Substitutions in a minibinder against hypoxanthine phosphoribosyltransferase

The target is hypoxanthine phosphoribosyltransferase from the Terrabacteria group.

Target sequence: MPFAHPAEQRLAELFDSYGIRWEYEPTTFVLATDAEGRPTSAFTPDFYLPDFDLYVELTTLRQPLVTRKHRKLRALAALRPDVRVKMLYRRDVERLAAKYGLGSLVA

Starting binder sequence: NLSQEELKKLAEEKKKEFEKLYEKAKKEGDEEKLAEVEIANIIYDAALKKAPNSFLLRVGHYEALIDFLQ

Folding the sequences together gives this model.
Amino acid sequence: MPFAHPAEQRLAELFDSYGIRWEYEPTTFVLATDAEGRPTSAFTPDFYLPDFDLYVELTTLRQPLVTRKHRKLRALAALRPDVRVKMLYRRDVERLAAKYGLGSLVA
Amino acid sequence: NLSQEELKKLAEEKKKEFEKLYEKAKKEGDEEKLAEVEIANIIYDAALKKAPNSFLLRVGHYEALIDFLQ
Repeated sequence: MPFAHPAEQRLAELFDSYGIRWEYEPTTFVLATDAEGRPTSAFTPDFYLPDFDLYVELTTLRQPLVTRKHRKLRALAALRPDVRVKMLYRRDVERLAAKYGLGSLVA
Repeated sequence: NLSQEELKKLAEEKKKEFEKLYEKAKKEGDEEKLAEVEIANIIYDAALKKAPNSFLLRVGHYEALIDFLQ
């Protein structure tokens, strides 16, 4: 599975280790359209967890790009309050992997 | 290694510590920390299905949550 960043691959491996179903970038949410109905802003979360009806977006980028993602998340929340998206930083994935990926918790 | 009763008590102590930190994160509106907790709980629930009576797993879970909230 070709991932855009190593942190995405690591999170996918963590999900696989625990049998958590996931889909990579399965849904693009249109946030704005022009007069002809063509999308002008869209957001594609990195992961969807079907058993939880939850989208997960990883951010590994510096503050300006994070601010743009936050704007898109707010727009999505206004348009689709039924859609749950959680944003994680790369450090958060590393911390999850350290606690759950070492095997010490599952005996 | 700790006994099962010792692990149970430790898990309860860690749970109380987690609850204090979680309430603080909620009051502060710290969406990043709340997101980390939700994802960790998803992983924990899956791990618990593999080892439903493991107090060691419970201790490790709350320790991870405490780390995320600090």

All structures and outcomes here are computed predictions about the interface, and none has been checked by experiment.

1. A40F, in the binder's second helix, performs about the same in silico as the starting design. The alanine only grazes target L96 and Y100, whereas the phenylalanine rests against L96. Nearby, binder E36 gains packing and a hydrogen bond to the backbone of target Y89, and binder I39 reaches target K86. These additions bring no clear predicted benefit, a reminder that more contact need not mean a better interface. A40 stays.

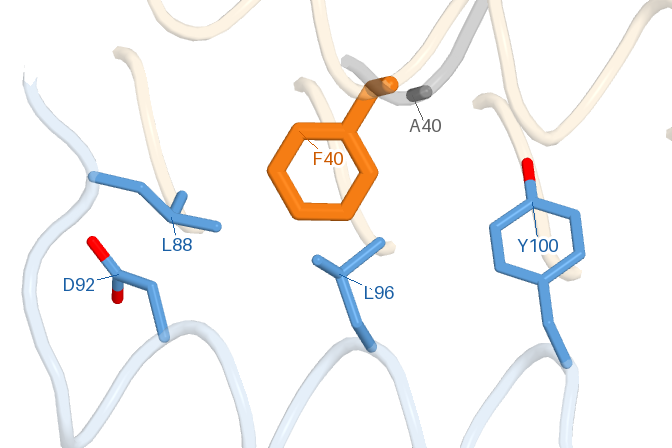
A40F with target L88, D92, L96 and Y100, showing the old side chain in gray, the new one in orange and target residues in blue. These views use one predicted model apiece and draw its polar contacts as dashes; some don't hold up in repeat predictions, and the text doesn't count them.

2. G60A, in the third helix, outperforms the starting design in silico. Glycine has no lasting contact with the target, and the new methyl group just brushes target L105. So light a contact explains little by itself. Alanine favors a helix much more than glycine does, so it may also steady this part of the binder. The substitution is carried forward in the best design so far.

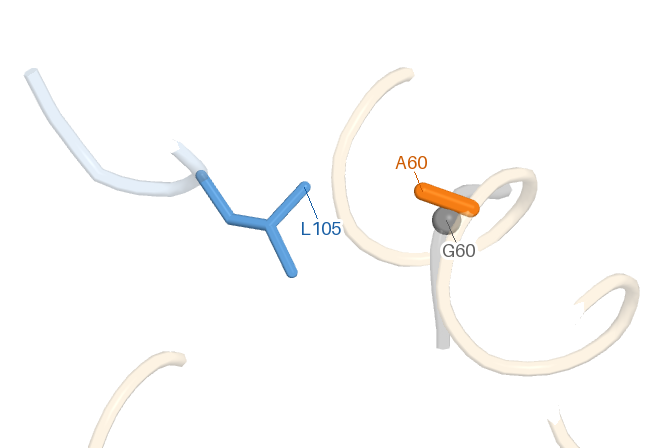
G60A beside target L105.

3. The variant combining L57D and A64W, both in the third helix, underperforms the best design so far. Binder L57 lies against target L105, and aspartate gives up that hydrophobic contact. Binder A64 sits against target K99 and Y100, while the much larger tryptophan meets R95 and L96 instead, and binder F68 loses its contact with L96. The tryptophan may be competing with F68 for space, but either substitution could be responsible. Neither is kept.

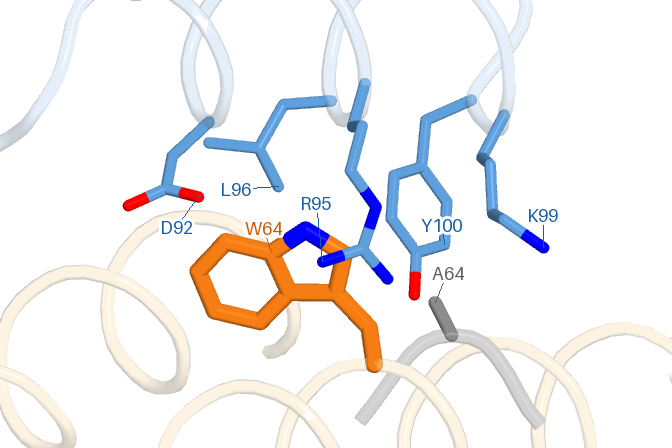
A64W with target D92, R95, L96, K99 and Y100.

4. Y44F, in the second helix, comes out level with the best design so far. The tyrosine makes no persistent target contact, and without its hydroxyl the ring only skims target Y100. Binder A60 also settles more closely against target L105. The hydroxyl seems to matter little at this fringe of the interface, and Y44 is retained.

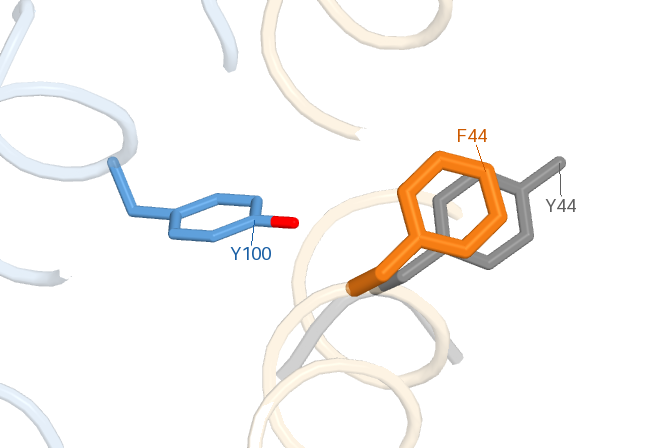
Y44F beside target Y100.

5. Together, F18A in the first helix and D67E in the third outperform the best design so far by a wide margin in silico. Binder position 18 has no steady target contact with either side chain. At position 67, aspartate makes a backbone hydrogen bond to target R95, while glutamate, one methylene longer, forms a salt bridge with target K99. That extra reach is a tempting explanation, but removing a large ring from the first helix could also alter how the binder's helices fit together. This variant cannot separate the two effects. Both substitutions join G60A.

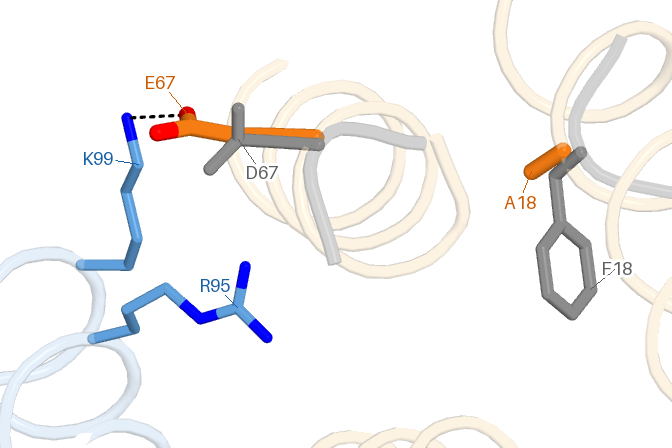
D67E and F18A, with target R95 and K99.

6. F68L, near the end of the third helix, underperforms the best design so far by a large margin. The phenylalanine spans R95, L96, K99 and Y100 on one target helix, whereas leucine lies against target D92 and the binder shifts position. In the new arrangement, binder E32 gains hydrogen bonds to target H70 and Y89, but binder E36 loses its salt bridge to target R95. A broad, flat ring apparently covers this patch in a way the smaller, branched leucine cannot. F68 stays.

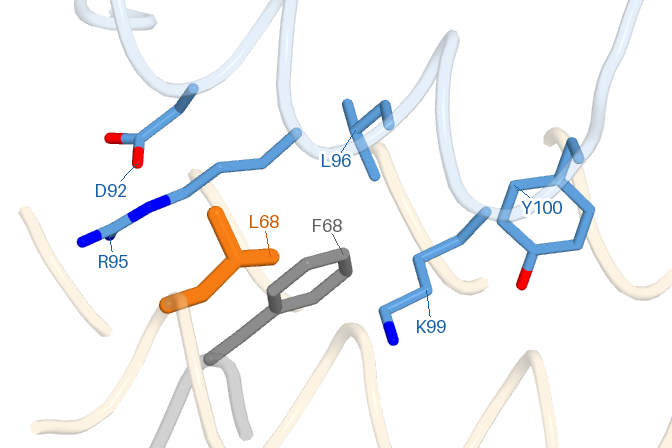
F68L with target D92, R95, L96, K99 and Y100.

7. With E32R and I42Y, both in the second helix, the variant underperforms severely in silico. Before the change, binder E32 touches target Y89 and D92 and forms a salt bridge with R91, and binder I42 fits against target I20 and F52. Afterward the binder cannot be placed reliably, so there are no new contacts to interpret. Arginine might be repelled by target R91, or tyrosine might be too large for the hydrophobic patch, but these are guesses from the earlier structure. Both substitutions are dropped.

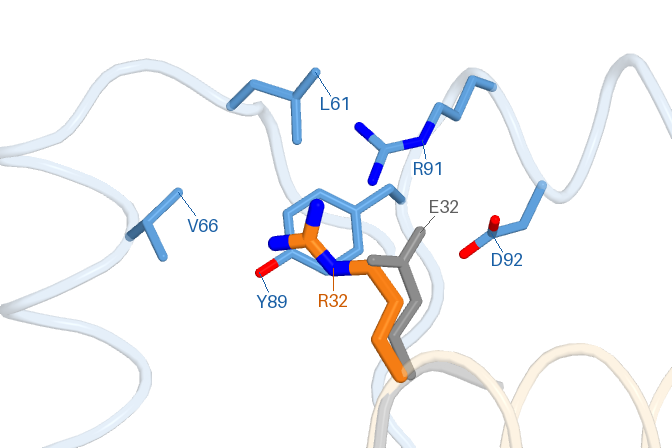
E32R, laid onto the earlier design's pose, with target L61, V66, Y89, R91 and D92.

8. H61V, in the third helix, greatly underperforms the best design so far. The histidine forms a hydrogen bond with target Y100, and with valine the prediction no longer settles on a trustworthy arrangement of the complex. A valine side chain cannot make that bond, and its branching near the backbone is not ideal in a helix. Since this substitution comes alone, it points to H61 as an important residue, probably through its polar contact. The histidine is kept.

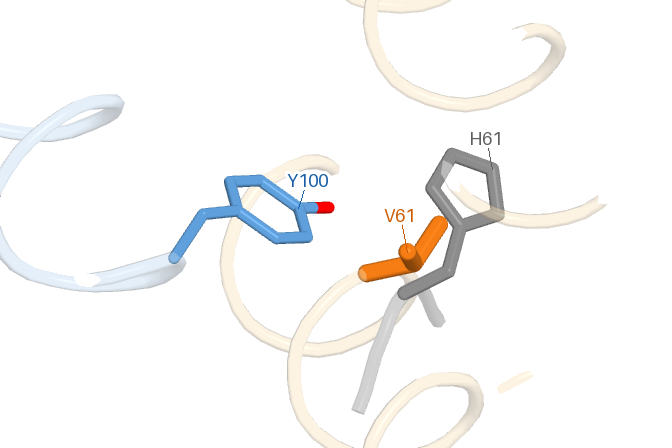
H61V beside target Y100.

9. E36R, a charge reversal in the second helix, underperforms in silico. The glutamate forms a salt bridge with target R95 but sits close to the negative target D92. Arginine has the mirror image of that problem, pairing with D92 while approaching the positive R95. Elsewhere some contacts appear, but binder A40 loses target Y100 and binder F68 loses target K99. Reversing the charge seems only to exchange one repulsion for another while disturbing nearby packing, and the substitution is not kept.

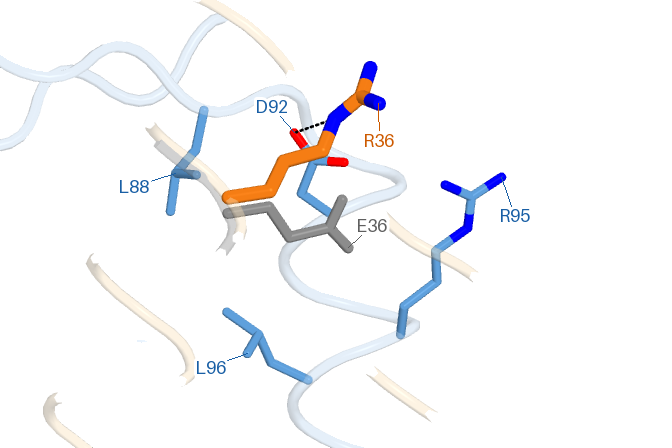
E36R with target L88, D92, R95 and L96.

10. E36I, at the same position, outperforms the best design so far. Isoleucine keeps the packing against target D92, R95 and L96, while shedding both the salt bridge to R95 and the like charge next to D92. Binder K50 also loses contact with target V106. Considered alongside E36R, this suggests that a residue between opposite charges can do better by staying neutral and lying against L96 and the hydrocarbon parts of the charged side chains. E36I is carried forward with F18A, G60A and D67E.

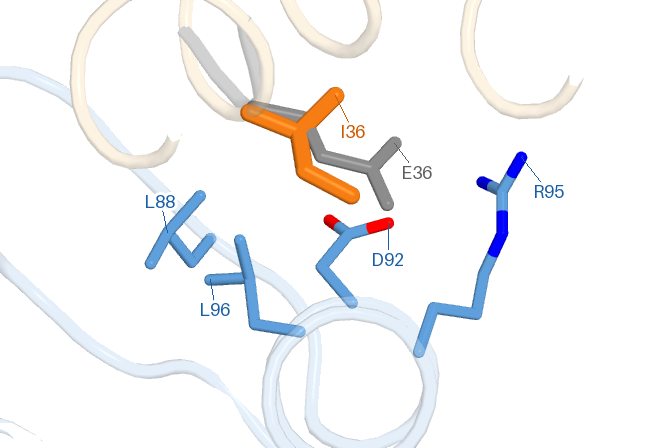
E36I with target L88, D92, R95 and L96.

11. Pairing A60I with F68D in the third helix gives a variant that underperforms heavily in silico. At position 60, a faint contact with target L105 becomes a faint one with target K99. At position 68, aspartate makes a salt bridge with target R95 but forfeits the ring's packing across R95, L96, K99 and Y100. Binder I39 and A40 also lose target F15 and Y100, respectively. Given F68L, the missing ring is a likely cause, although A60I may contribute. Neither is adopted.

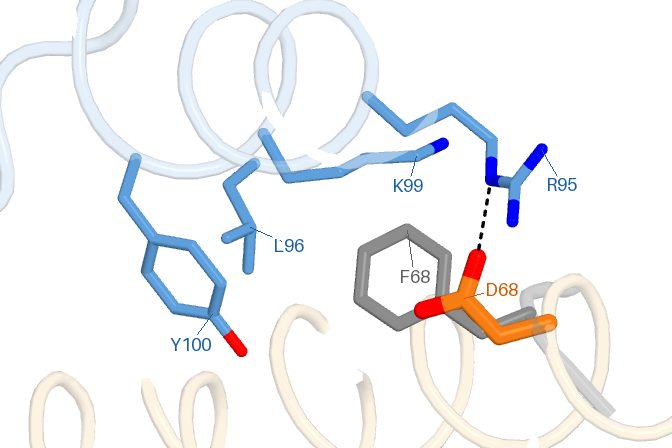
F68D with target R95, L96, K99 and Y100.

12. A64F, in the third helix, underperforms the best design so far by a long way. Alanine tucks against target K99 and Y100, while phenylalanine contacts R95, L96 and K99 and no longer meets Y100. The second helix gains some packing, but binder E32 loses its salt bridge to target R91 and binder I36 loses target R95. Both this and the earlier variant containing A64W fit the idea that a small residue here lets the helices approach closely. A64 stays.

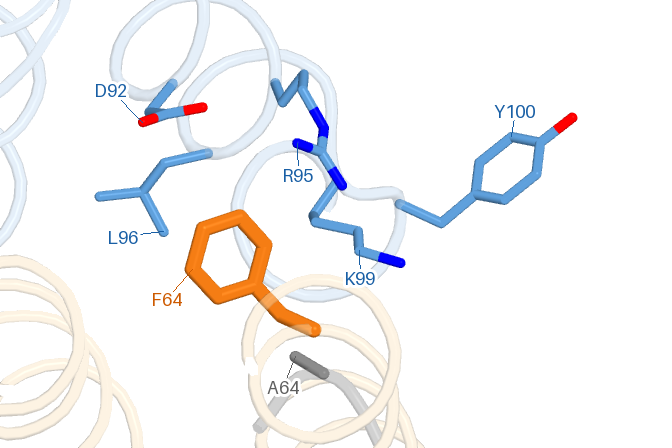
A64F with target D92, R95, L96, K99 and Y100.

13. I36F in the second helix, together with the reversion A60G in the third, strongly underperforms in silico. Phenylalanine touches the same target residues as isoleucine, namely D92, R95 and L96, and glycine still grazes target L105. The losses lie elsewhere in the third helix: binder A64 leaves target Y100, binder E67 loses its backbone hydrogen bond to target R95, and binder F68 leaves target L96. The ring may crowd that helix, and glycine may loosen it, but their shares are unknown. I36 and A60 remain.

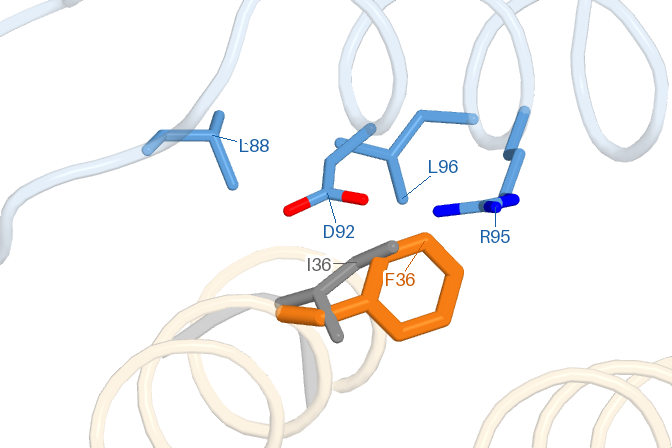
I36F with target L88, D92, R95 and L96.

14. A40V and A47F enlarge two alanines of the second helix, and the variant underperforms by a wide margin. Binder A40 sits against target Y100, whereas valine only brushes L96 and Y100. Position 47 contacts target Y18 with either side chain. Binder Y44 gains packing and a hydrogen bond with target Y100, but binder E38 loses its salt bridge to target K86, and binder I36 and I39 lose target R95 and F15, respectively. Added bulk may unseat the helix. The earlier tolerance of A40F casts more suspicion on A47F, though that was a different background and side chain. Both alanines stay.

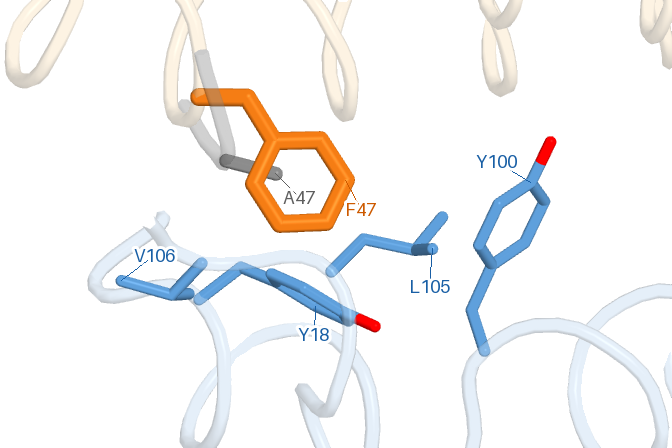
A47F with target Y18, Y100, L105 and V106.

15. I42W, in the second helix, sharply underperforms the best design so far. Isoleucine fits against target I20 and F52, while tryptophan keeps F52 and trades I20 for L54. Binder I39 also loses target F15. Both side chains are hydrophobic, so the trouble is probably size and shape, with the large indole disturbing a snug fit. I42 is retained.

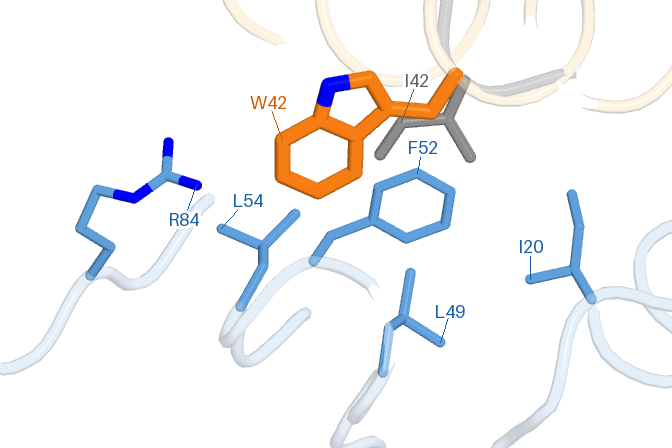
I42W with target I20, L49, F52, L54 and R84.

16. E38L, also in the second helix, roughly matches the best design so far in silico. Glutamate forms salt bridges with target R84 and K86. Leucine loses both, but still lies along K86 and adds contact with target L54. The hydrophobic packing may make up for the charge pairs, which often contribute little when exposed to water. With no clear gain, E38 stays.

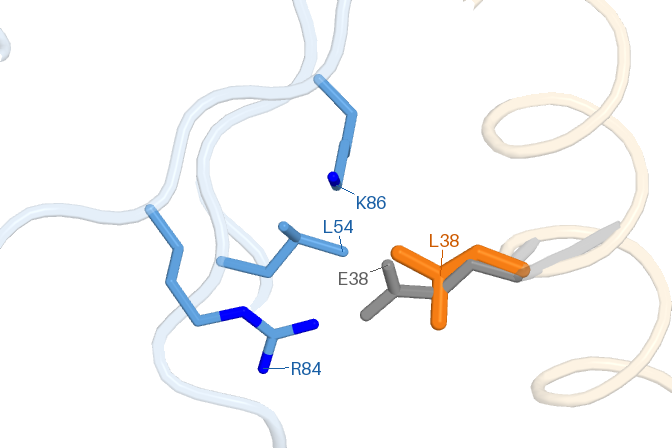
E38L with target L54, R84 and K86.

17. E67D restores the original residue in the third helix and leaves performance in silico essentially unchanged. Both side chains allow the backbone hydrogen bond to target R95. Aspartate still touches target K99 without the salt bridge, and binder I36 loses its contact with R95. The bridge to K99 therefore looks dispensable here, which suggests that the large gain in variant 5 owes more to F18A. The contacts do not explain such an effect, and F18A is never tested alone. E67 is kept.

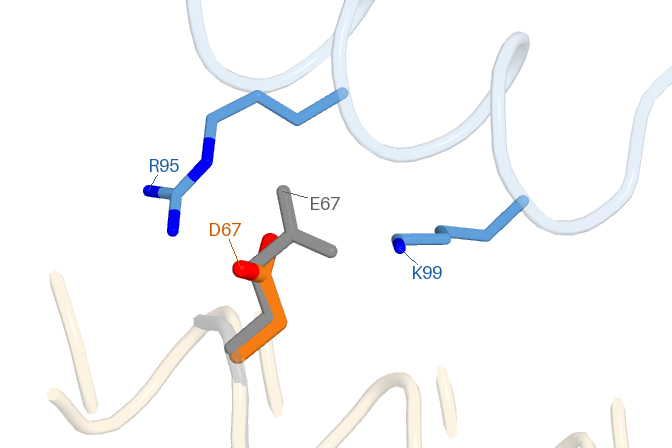
E67D with target R95 and K99.

The best design overall is variant 10, which carries F18A, E36I, G60A and D67E. It far outperforms the starting design in silico, and its interface is predicted with confidence.

Final binder sequence: NLSQEELKKLAEEKKKEAEKLYEKAKKEGDEEKLAIVEIANIIYDAALKKAPNSFLLRVAHYEALIEFLQ

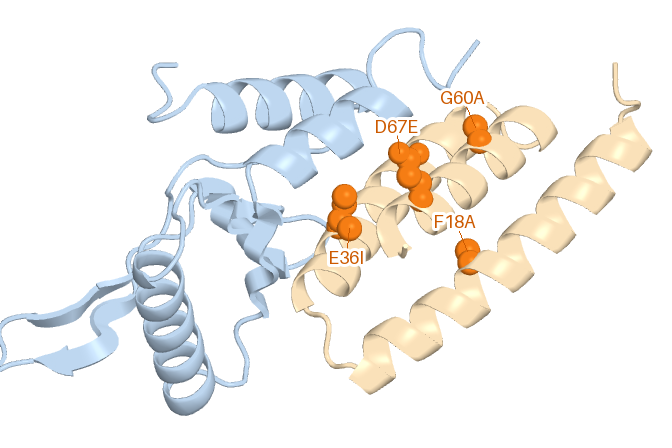
The whole final complex, with the target in pale blue, the binder in pale orange and the side chains that differ from the start as orange spheres.

Against this target, the predictions favor two binder helices presenting a closely fitted, mostly hydrophobic face. On the third helix, they favor an aromatic F68 across target R95, L96, K99 and Y100, a hydrogen bond from H61 to target Y100, and a small A64. Alanine is preferred over glycine at binder position 60, near where L57 meets target L105. On the second helix, they favor a neutral, medium-sized I36 between target D92 and R95, and I42 against target I20 and F52. Binder I39 and I43 extend that face over target L14, F15, Y18, L88, L96 and Y100, although neither is varied. Away from the interface, alanine at binder position 18 appears helpful on indirect evidence.

The salt bridges from binder positions 38 and 67 can each be replaced by packing at little predicted cost. What the predictions disfavor is a charge of either sign at binder position 36, the loss of H61 or F68, and large rings at positions 42 and 64. Rings at 36 and 47, arginine at 32 and aspartate at 57 also deserve caution, though each appears only alongside a second substitution.